# Substitutions in a minibinder against a YqgF/RNase H-like domain

A histidine, set on a helix between an arginine and a patch of aliphatic side chains, marks the site considered here on a bacterial YqgF/RNase H-like domain-containing protein. The binder is a 94-residue minibinder. All structures and binding outcomes below come from a computer model, and none is measured.

Target sequence: MSDNPKKWILAIDPGSDKVGFAVVNYDLSHGEMGIVYLAELHRMFKRLCEVPVETAPQAVVIGNGTAAAIVCRLYNALELELPVRFAEEKNTTYKARARYFADNPPTGFWRLVPIGLQLPARPVDDYAAWLIGEKYLVENKLVEPAQ

Starting binder sequence: MKEVEERLKELLEKYGEKEGDEYVSTPEDLHKIFSEAYEEFLDEPKADLLIEIYDRIVDNNDLNSPYGKRIYVSFADDIIEVIESFEEEEKENQ

Modelled complex:
Amino acid sequence: MSDNPKKWILAIDPGSDKVGFAVVNYDLSHGEMGIVYLAELHRMFKRLCEVPVETAPQAVVIGNGTAAAIVCRLYNALELELPVRFAEEKNTTYKARARYFADNPPTGFWRLVPIGLQLPARPVDDYAAWLIGEKYLVENKLVEPAQ
Amino acid sequence: MKEVEERLKELLEKYGEKEGDEYVSTPEDLHKIFSEAYEEFLDEPKADLLIEIYDRIVDNNDLNSPYGKRIYVSFADDIIEVIESFEEEEKENQ
């Protein structure tokens, strides 16, 4: 069985305009991640969740912010069968920025400026979604090391 | 479902242009229209309807247009017909 799919969850950083998503594997690595407009959210859910059960995520994990309700309603409208779970999203924005800058270090003059005073070059809602998924797996003791 | 019809007409006129029997928009403006509608209509029947209307519009448009991404919306075919079909299905399930 050389192609056993990893177990993964679909993590969501909810928003009323832009929504972050991340494929988060049980070893805490990420697969595809990105940012979609709310109007396209149902197409993303169908693409990632309307798949054969052996390749589907174990759950859809939604951050428990103020926009969680609209994301959950849109997910429910699709009548998909995957469980919906919620995770705390406190401090995810700050940590997402830190993780973005770890992957995209400042250069030149900006190396002299504290990271907390800098703005990322783009939104980091995808990194926030990754952190939400990571938190869910850790807190529920679901982490499985790679190989 | 009359409130969804009326609101979508307002939003199409706000963000798009009427050309004959159609409205002309862009992908960016279409995203704004439907984000605003989703925020206003959170109950399950209206969310389902909005998803069906959005998908009808997107599926009827050519994303590879040489003039940029112009979206043509037929109010009668893309919105009214979907609303009428949705309401007929709701009656049959009651």

In the starting complex, binder helix 3 lays Ile51, Tyr54, Asp55, Val58 and Asp59 around that histidine, target His42, and the adjacent Arg43. Binder helix 2 places His31 and Tyr38 near target Ala39, and Leu42 in the following loop meets target Ile70. Each mutant is compared with the parent sequence, meaning the best design up to that point.

## Helix 2 and the surface around target Leu38

Phenylalanine in place of binder Tyr38 is predicted to be deleterious. The tyrosine rests against target Leu38, Ala39 and Leu74, whereas the mutant cannot be placed reliably on the target. Only a hydroxyl is removed, and these nonpolar contacts do not explain the loss.

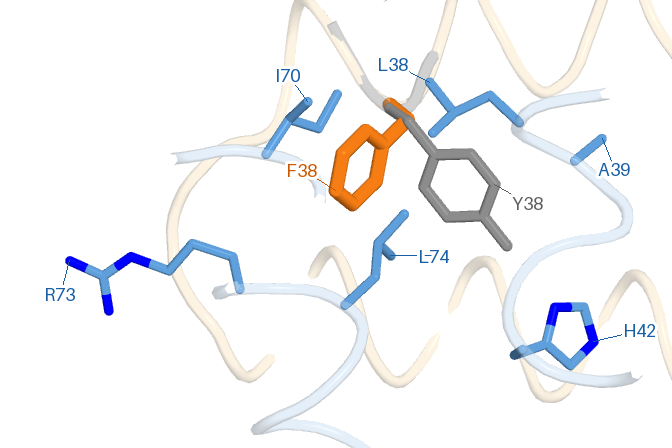
Phenylalanine (orange) in place of binder Tyr38 (gray), overlaid on the parent pose, with target residues including Leu38, Ala39 and Leu74 in blue. The close-ups each come from a single predicted structure, whose polar contacts are dashed; the description keeps to bonds found in a majority of the models.

A mutant with leucine in place of Glu39 and lysine in place of Val58 scores below the parent sequence. Binder Glu39 only grazes target Ser16 and Ile70, while Val58, on helix 3, leans on target Arg43. No dependable complex emerges for the mutant. Lysine may be repelled by the arginine, but the effects of the substitutions cannot be separated.

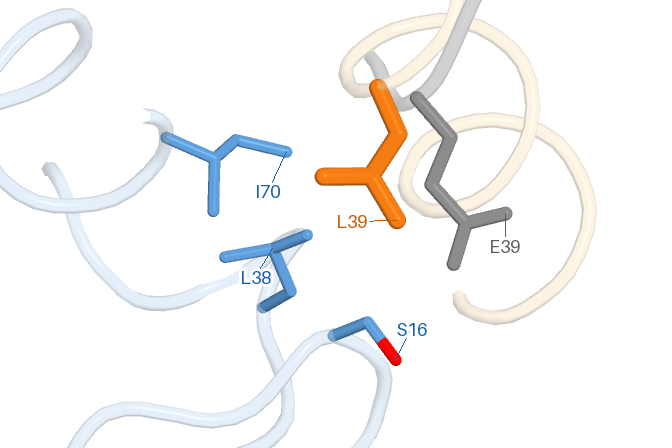
Leucine in place of binder Glu39, overlaid on the parent pose beside target Ser16, Leu38 and Ile70.

Leucine in place of binder Ser35 comes out behind in the prediction. The serine lies just within reach of target Ser16, Leu38 and Ala39, and with leucine the binder's position becomes uncertain. A bulky side chain may not fit where helix 2 approaches the target.

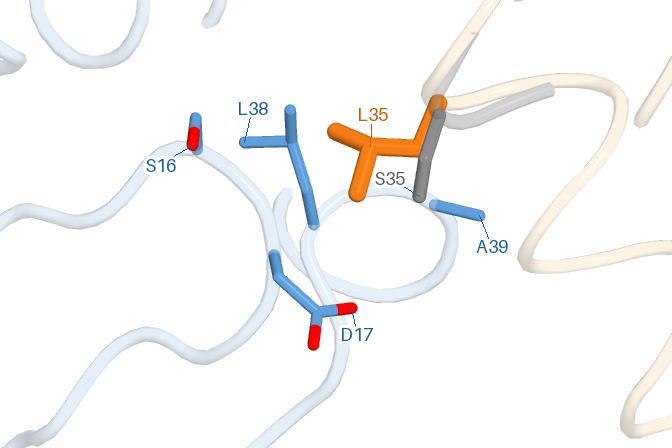
Leucine in place of binder Ser35, overlaid on the parent pose near target Ser16, Asp17, Leu38 and Ala39.

## Helix 3 against the target helices

Valine in place of binder Ala47 is strongly favored by the calculation. The alanine, early in helix 3, makes no consistent contact, whereas valine just reaches target Arg73 and Leu74. Its extra methyl groups plausibly extend the hydrophobic interface, although such light contact only partly explains so large a gain. Val47 is carried forward.

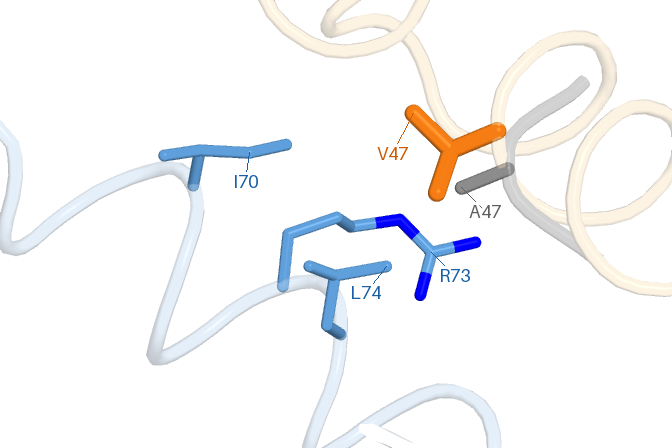
Valine in place of binder Ala47, with target Ile70, Arg73 and Leu74.

With tryptophan in place of binder Asp55, the mutant scores far below the parent sequence. The aspartate hydrogen-bonds to target His42 and forms a salt bridge with target Arg43. A large, neutral indole cannot reproduce that pairing, which probably explains why the model settles on no reliable arrangement.

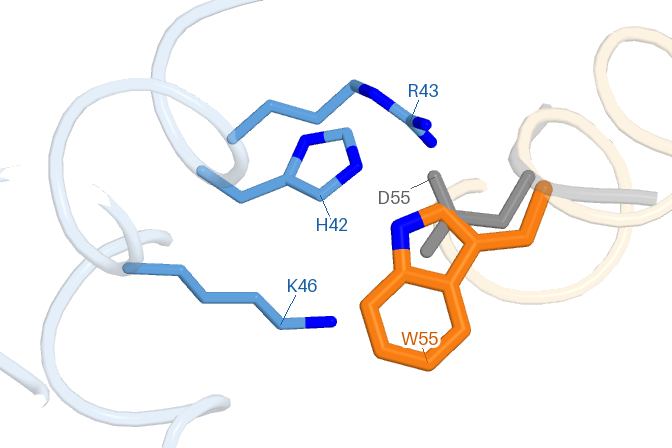
Tryptophan in place of binder Asp55, overlaid on the parent pose with target His42, Arg43 and Lys46.

## The stretch from target Tyr37 to His42

Glutamine in place of binder Ser35 is disfavored by the calculation. In this parent sequence the serine sits against target Leu38. Glutamine keeps that contact and extends to target Asp17, but binder Tyr38 loses touch with target Ala39. The longer side chain may disturb the seating of helix 2.

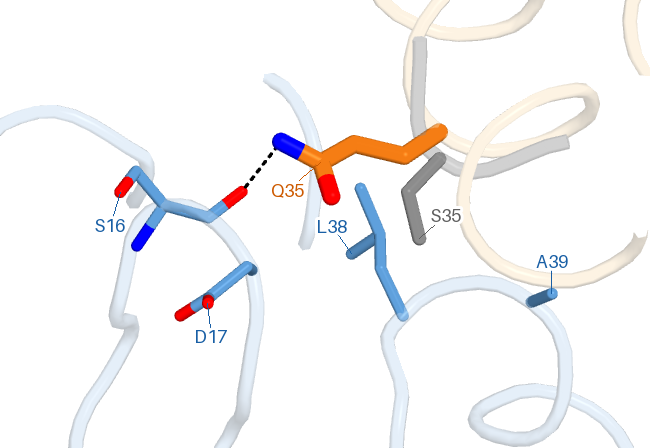
Glutamine in place of binder Ser35, with target Ser16, Asp17, Leu38 and Ala39.

Arginine in place of His31, together with valine in place of Ile51, is predicted to be strongly deleterious. Binder His31 lies against target Tyr37 and Ala39, and binder Ile51 spans target His42 and Leu74. The mutant has no well-defined placement. Arginine may fit less well than the compact ring, and valine may leave a gap, but neither substitution can be blamed alone.

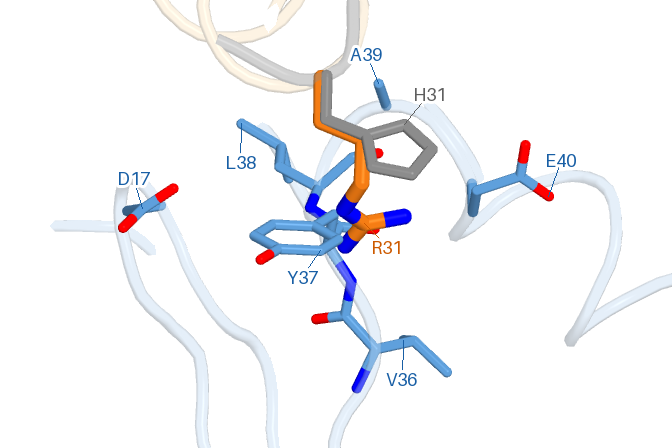
Arginine in place of binder His31, overlaid on the parent pose near target Tyr37, Ala39 and Glu40.

## The length of helix 3

Lysine in place of binder Asp48 comes out ahead in the prediction. The aspartate merely brushes target Ala77. Lysine lies along target Ala77 and Glu79 and forms a salt bridge with the latter, so its length and positive charge appear to suit this acidic edge. Binder Val47 also settles against target Leu74, although contacts lapse between binder Ser35 and target Leu38 and between binder Tyr38 and target Ala39. Lys48 joins Val47 in the parent sequence.

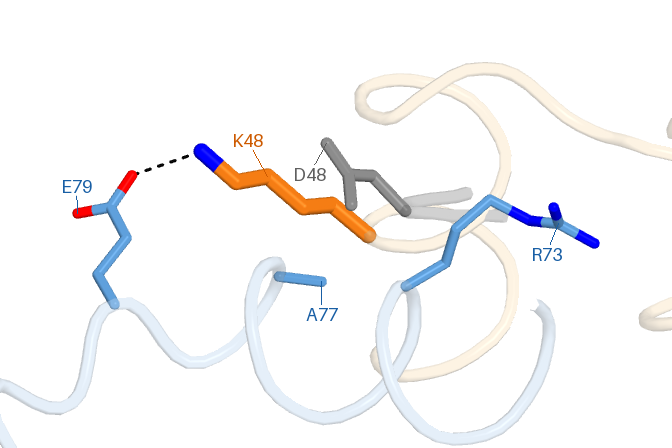
Lysine in place of binder Asp48, with target Arg73, Ala77 and Glu79.

The mutant with lysine in place of Leu42 and phenylalanine in place of Ile51 scores below its parent. Before the change, the loop leucine skims target Arg73 and the isoleucine contacts target His42 and Leu74. Afterward the binder sits differently, with Phe51 against target Val113 and Pro114 and Lys42 lacking a consistent partner. The ring may be too large for the original site, though the new charge could also contribute.

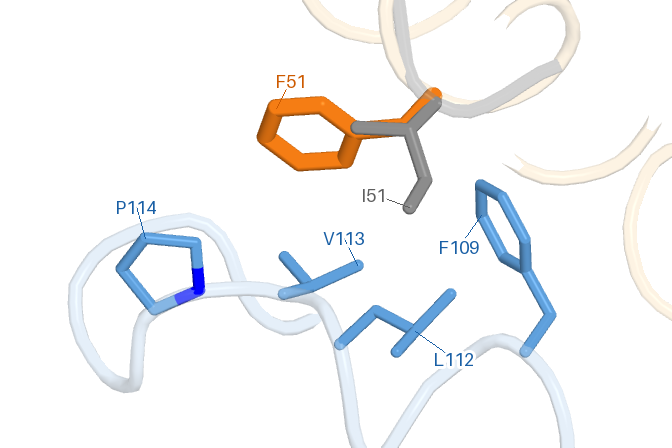
Phenylalanine in place of binder Ile51, with the parent binder overlaid on the new pose near target Phe109, Leu112, Val113 and Pro114.

Asparagine in place of binder Val58 comes out far behind in the prediction. Both side chains contact target Arg43, and the mutant even gains interactions elsewhere, including a hydrogen bond from binder His31 to target Glu40. The contacts therefore do not explain the result. Possibly a nonpolar side chain better covers the arginine's aliphatic stem.

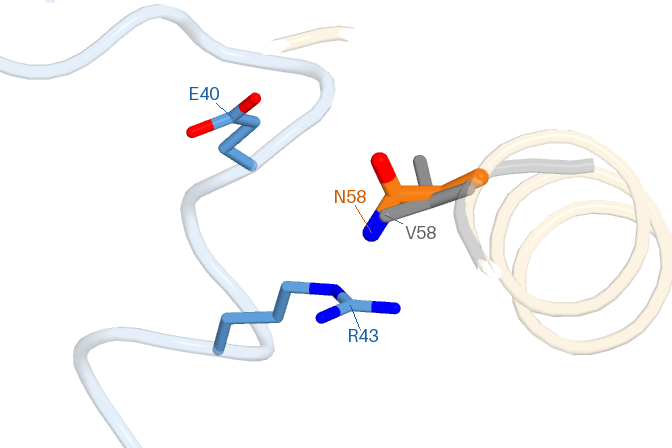
Asparagine in place of binder Val58, with target Glu40 and Arg43.

Leucine in place of binder Asp55 is strongly disfavored by the calculation. The hydrogen bond to target His42 and the salt bridge to target Arg43 disappear, and the binder shifts so that the leucine meets target Leu117. Leucine branches like aspartate and is much smaller than tryptophan, which points to the missing carboxylate as the problem common to both mutants.

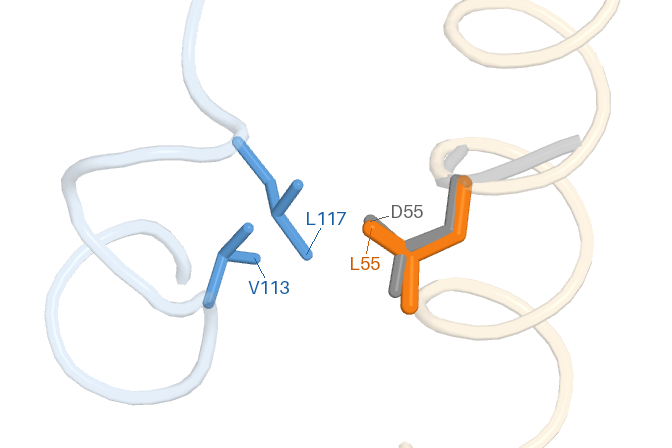
Leucine in place of binder Asp55, with the parent binder overlaid on the new pose beside target Val113 and Leu117.

Combining tyrosine in place of Ile51 with alanine in place of Tyr54 gives a mutant that scores far below the parent sequence. Binder Tyr54 covers target Ala39, Glu40 and His42 and hydrogen-bonds to the glutamate, while binder Ile51 fits against target His42 and Leu74. The model finds no convincing complex for the mutant. Crowding at position 51, a cavity at position 54, or both could be responsible.

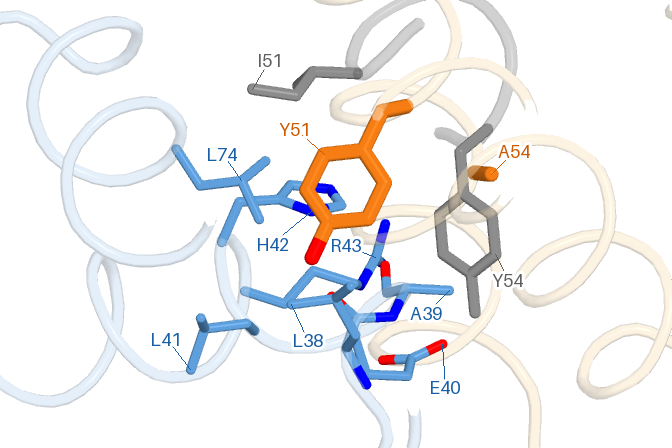
Tyrosine in place of binder Ile51 and alanine in place of Tyr54, overlaid on the parent pose near target Ala39, Glu40, His42 and Leu74.

## Helix 2 beside the target loop at Ser16

Aspartate in place of binder Ser35 is predicted to be strongly deleterious. The serine makes glancing contact with target Ser16, Leu38 and Ala39. The mutant docks differently, its aspartate hydrogen-bonding to target Trp110 and the backbone of target Phe109. A carboxylate may be costly to bury at the original site, particularly near target Asp17.

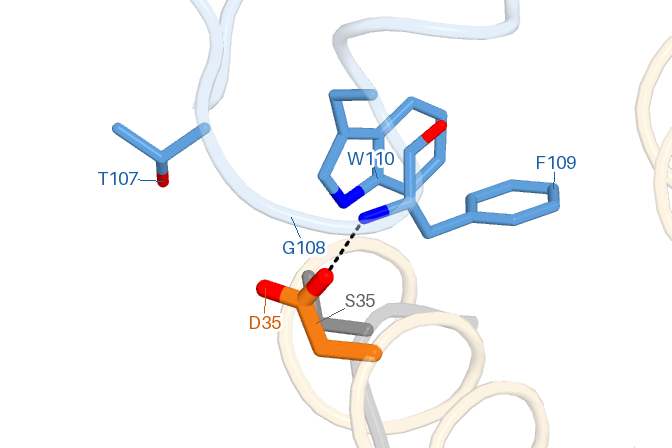
Aspartate in place of binder Ser35, with the parent binder overlaid on the new pose near target Thr107, Gly108, Phe109 and Trp110.

Phenylalanine in place of Tyr38, paired with isoleucine in place of Glu39, is predicted to be beneficial. Binder Tyr38 contacts target Leu38 and Leu74, whereas phenylalanine contacts target Ala39 and Leu74. Binder Glu39 hydrogen-bonds to target Ser16 and touches Ile70, whereas isoleucine rests on target Ser16 and Leu38. Backbone hydrogen bonds link the new residues to target Arg73, and binder Ser35 now sits against target Leu38 and hydrogen-bonds to the backbone of target Ala39.

The more hydrophobic pair may seat helix 2 better on this largely aliphatic surface. Phenylalanine alone is disfavored in the starting sequence, but that background differs and isoleucine is not tested alone, so the gain belongs to the pair. Both substitutions are carried forward.

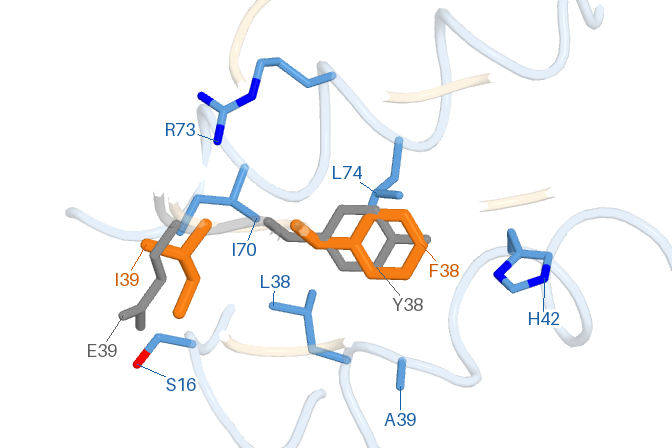
Phenylalanine in place of binder Tyr38 and isoleucine in place of Glu39, with target Ser16, Leu38, Ala39, Arg73 and Leu74.

## Helix 4 and the middle of helix 3

Aspartate in place of binder Ser85 is predicted to be neutral, and the parent sequence is retained. Neither side chain engages the target consistently from helix 4. The backbone hydrogen bonds of binder Phe38 and Ile39 with target Arg73 vanish without evident cost, which suggests that they contribute little.

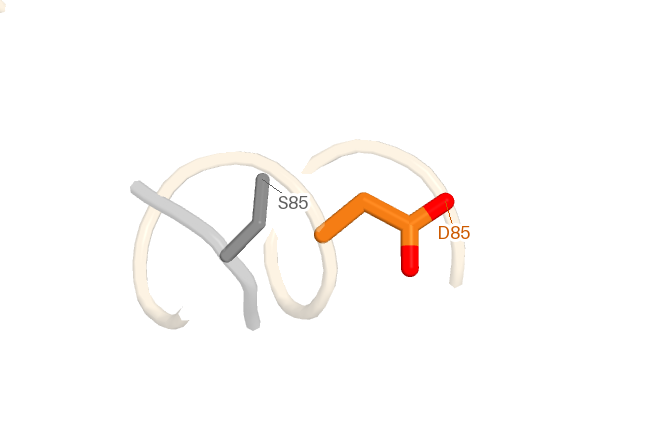
Aspartate in place of binder Ser85, with no target residue near enough to draw.

Lysine in place of binder Ile51 comes out far behind in the prediction. It keeps the contact with target His42 but trades target Leu74 for Leu78 and brings its positive charge close to target Lys46. Elsewhere, binder Leu42 gains contact with target Ile70 and the backbone bonds to target Arg73 are lost. Charge repulsion and poorer hydrophobic packing are the likely causes.

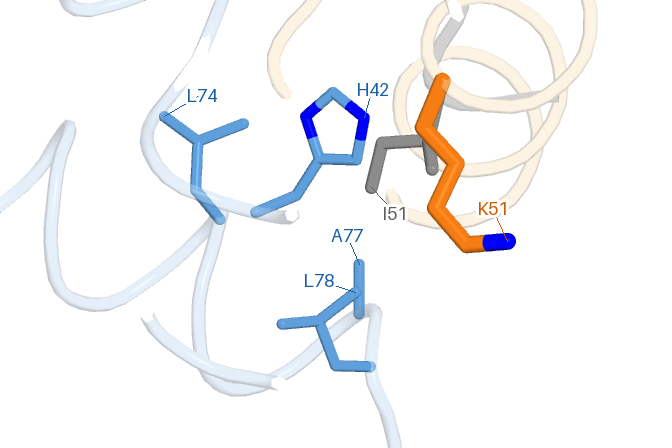
Lysine in place of binder Ile51, with target His42, Leu74, Ala77 and Leu78.

## The interface as a whole

The best design overall carries Phe38, Ile39, Val47 and Lys48. It scores far above the starting sequence, and its interface is predicted with confidence.

Final binder sequence: MKEVEERLKELLEKYGEKEGDEYVSTPEDLHKIFSEAFIEFLDEPKVKLLIEIYDRIVDNNDLNSPYGKRIYVSFADDIIEVIESFEEEEKENQ

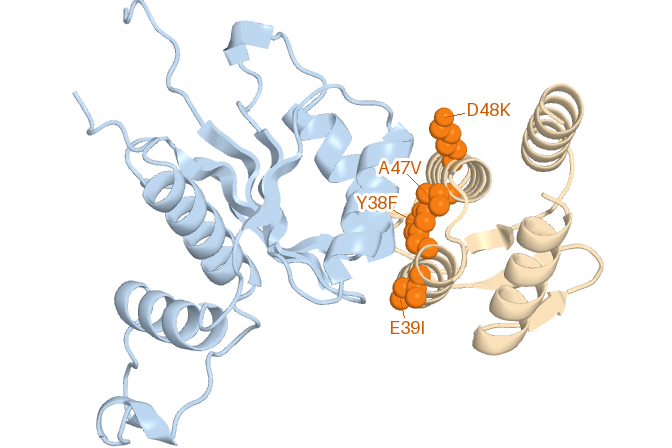
The final complex, with the target in pale blue, the binder in pale orange and the side chains that differ from the start as orange spheres.

The predictions favor a binder that covers target Leu38, Ala39, Leu74 and Ala77 with nonpolar side chains: Phe38 and Ile39 together on helix 2, and Val47 and Ile51 on helix 3. Complementary charges flank this patch, with binder Asp55 meeting target His42 and Arg43, and binder Lys48 reaching target Glu79. Binder position 35 does best with the small, neutral serine, and position 58 with valine against target Arg43. Binder His31, Leu42 and Tyr54 also line the modelled interface, although their individual contributions are not isolated.

The calculation disfavors larger or acidic side chains at binder position 35, a positive charge at 51, hydrophobic replacements for the carboxylate at 55 and a polar amide at 58.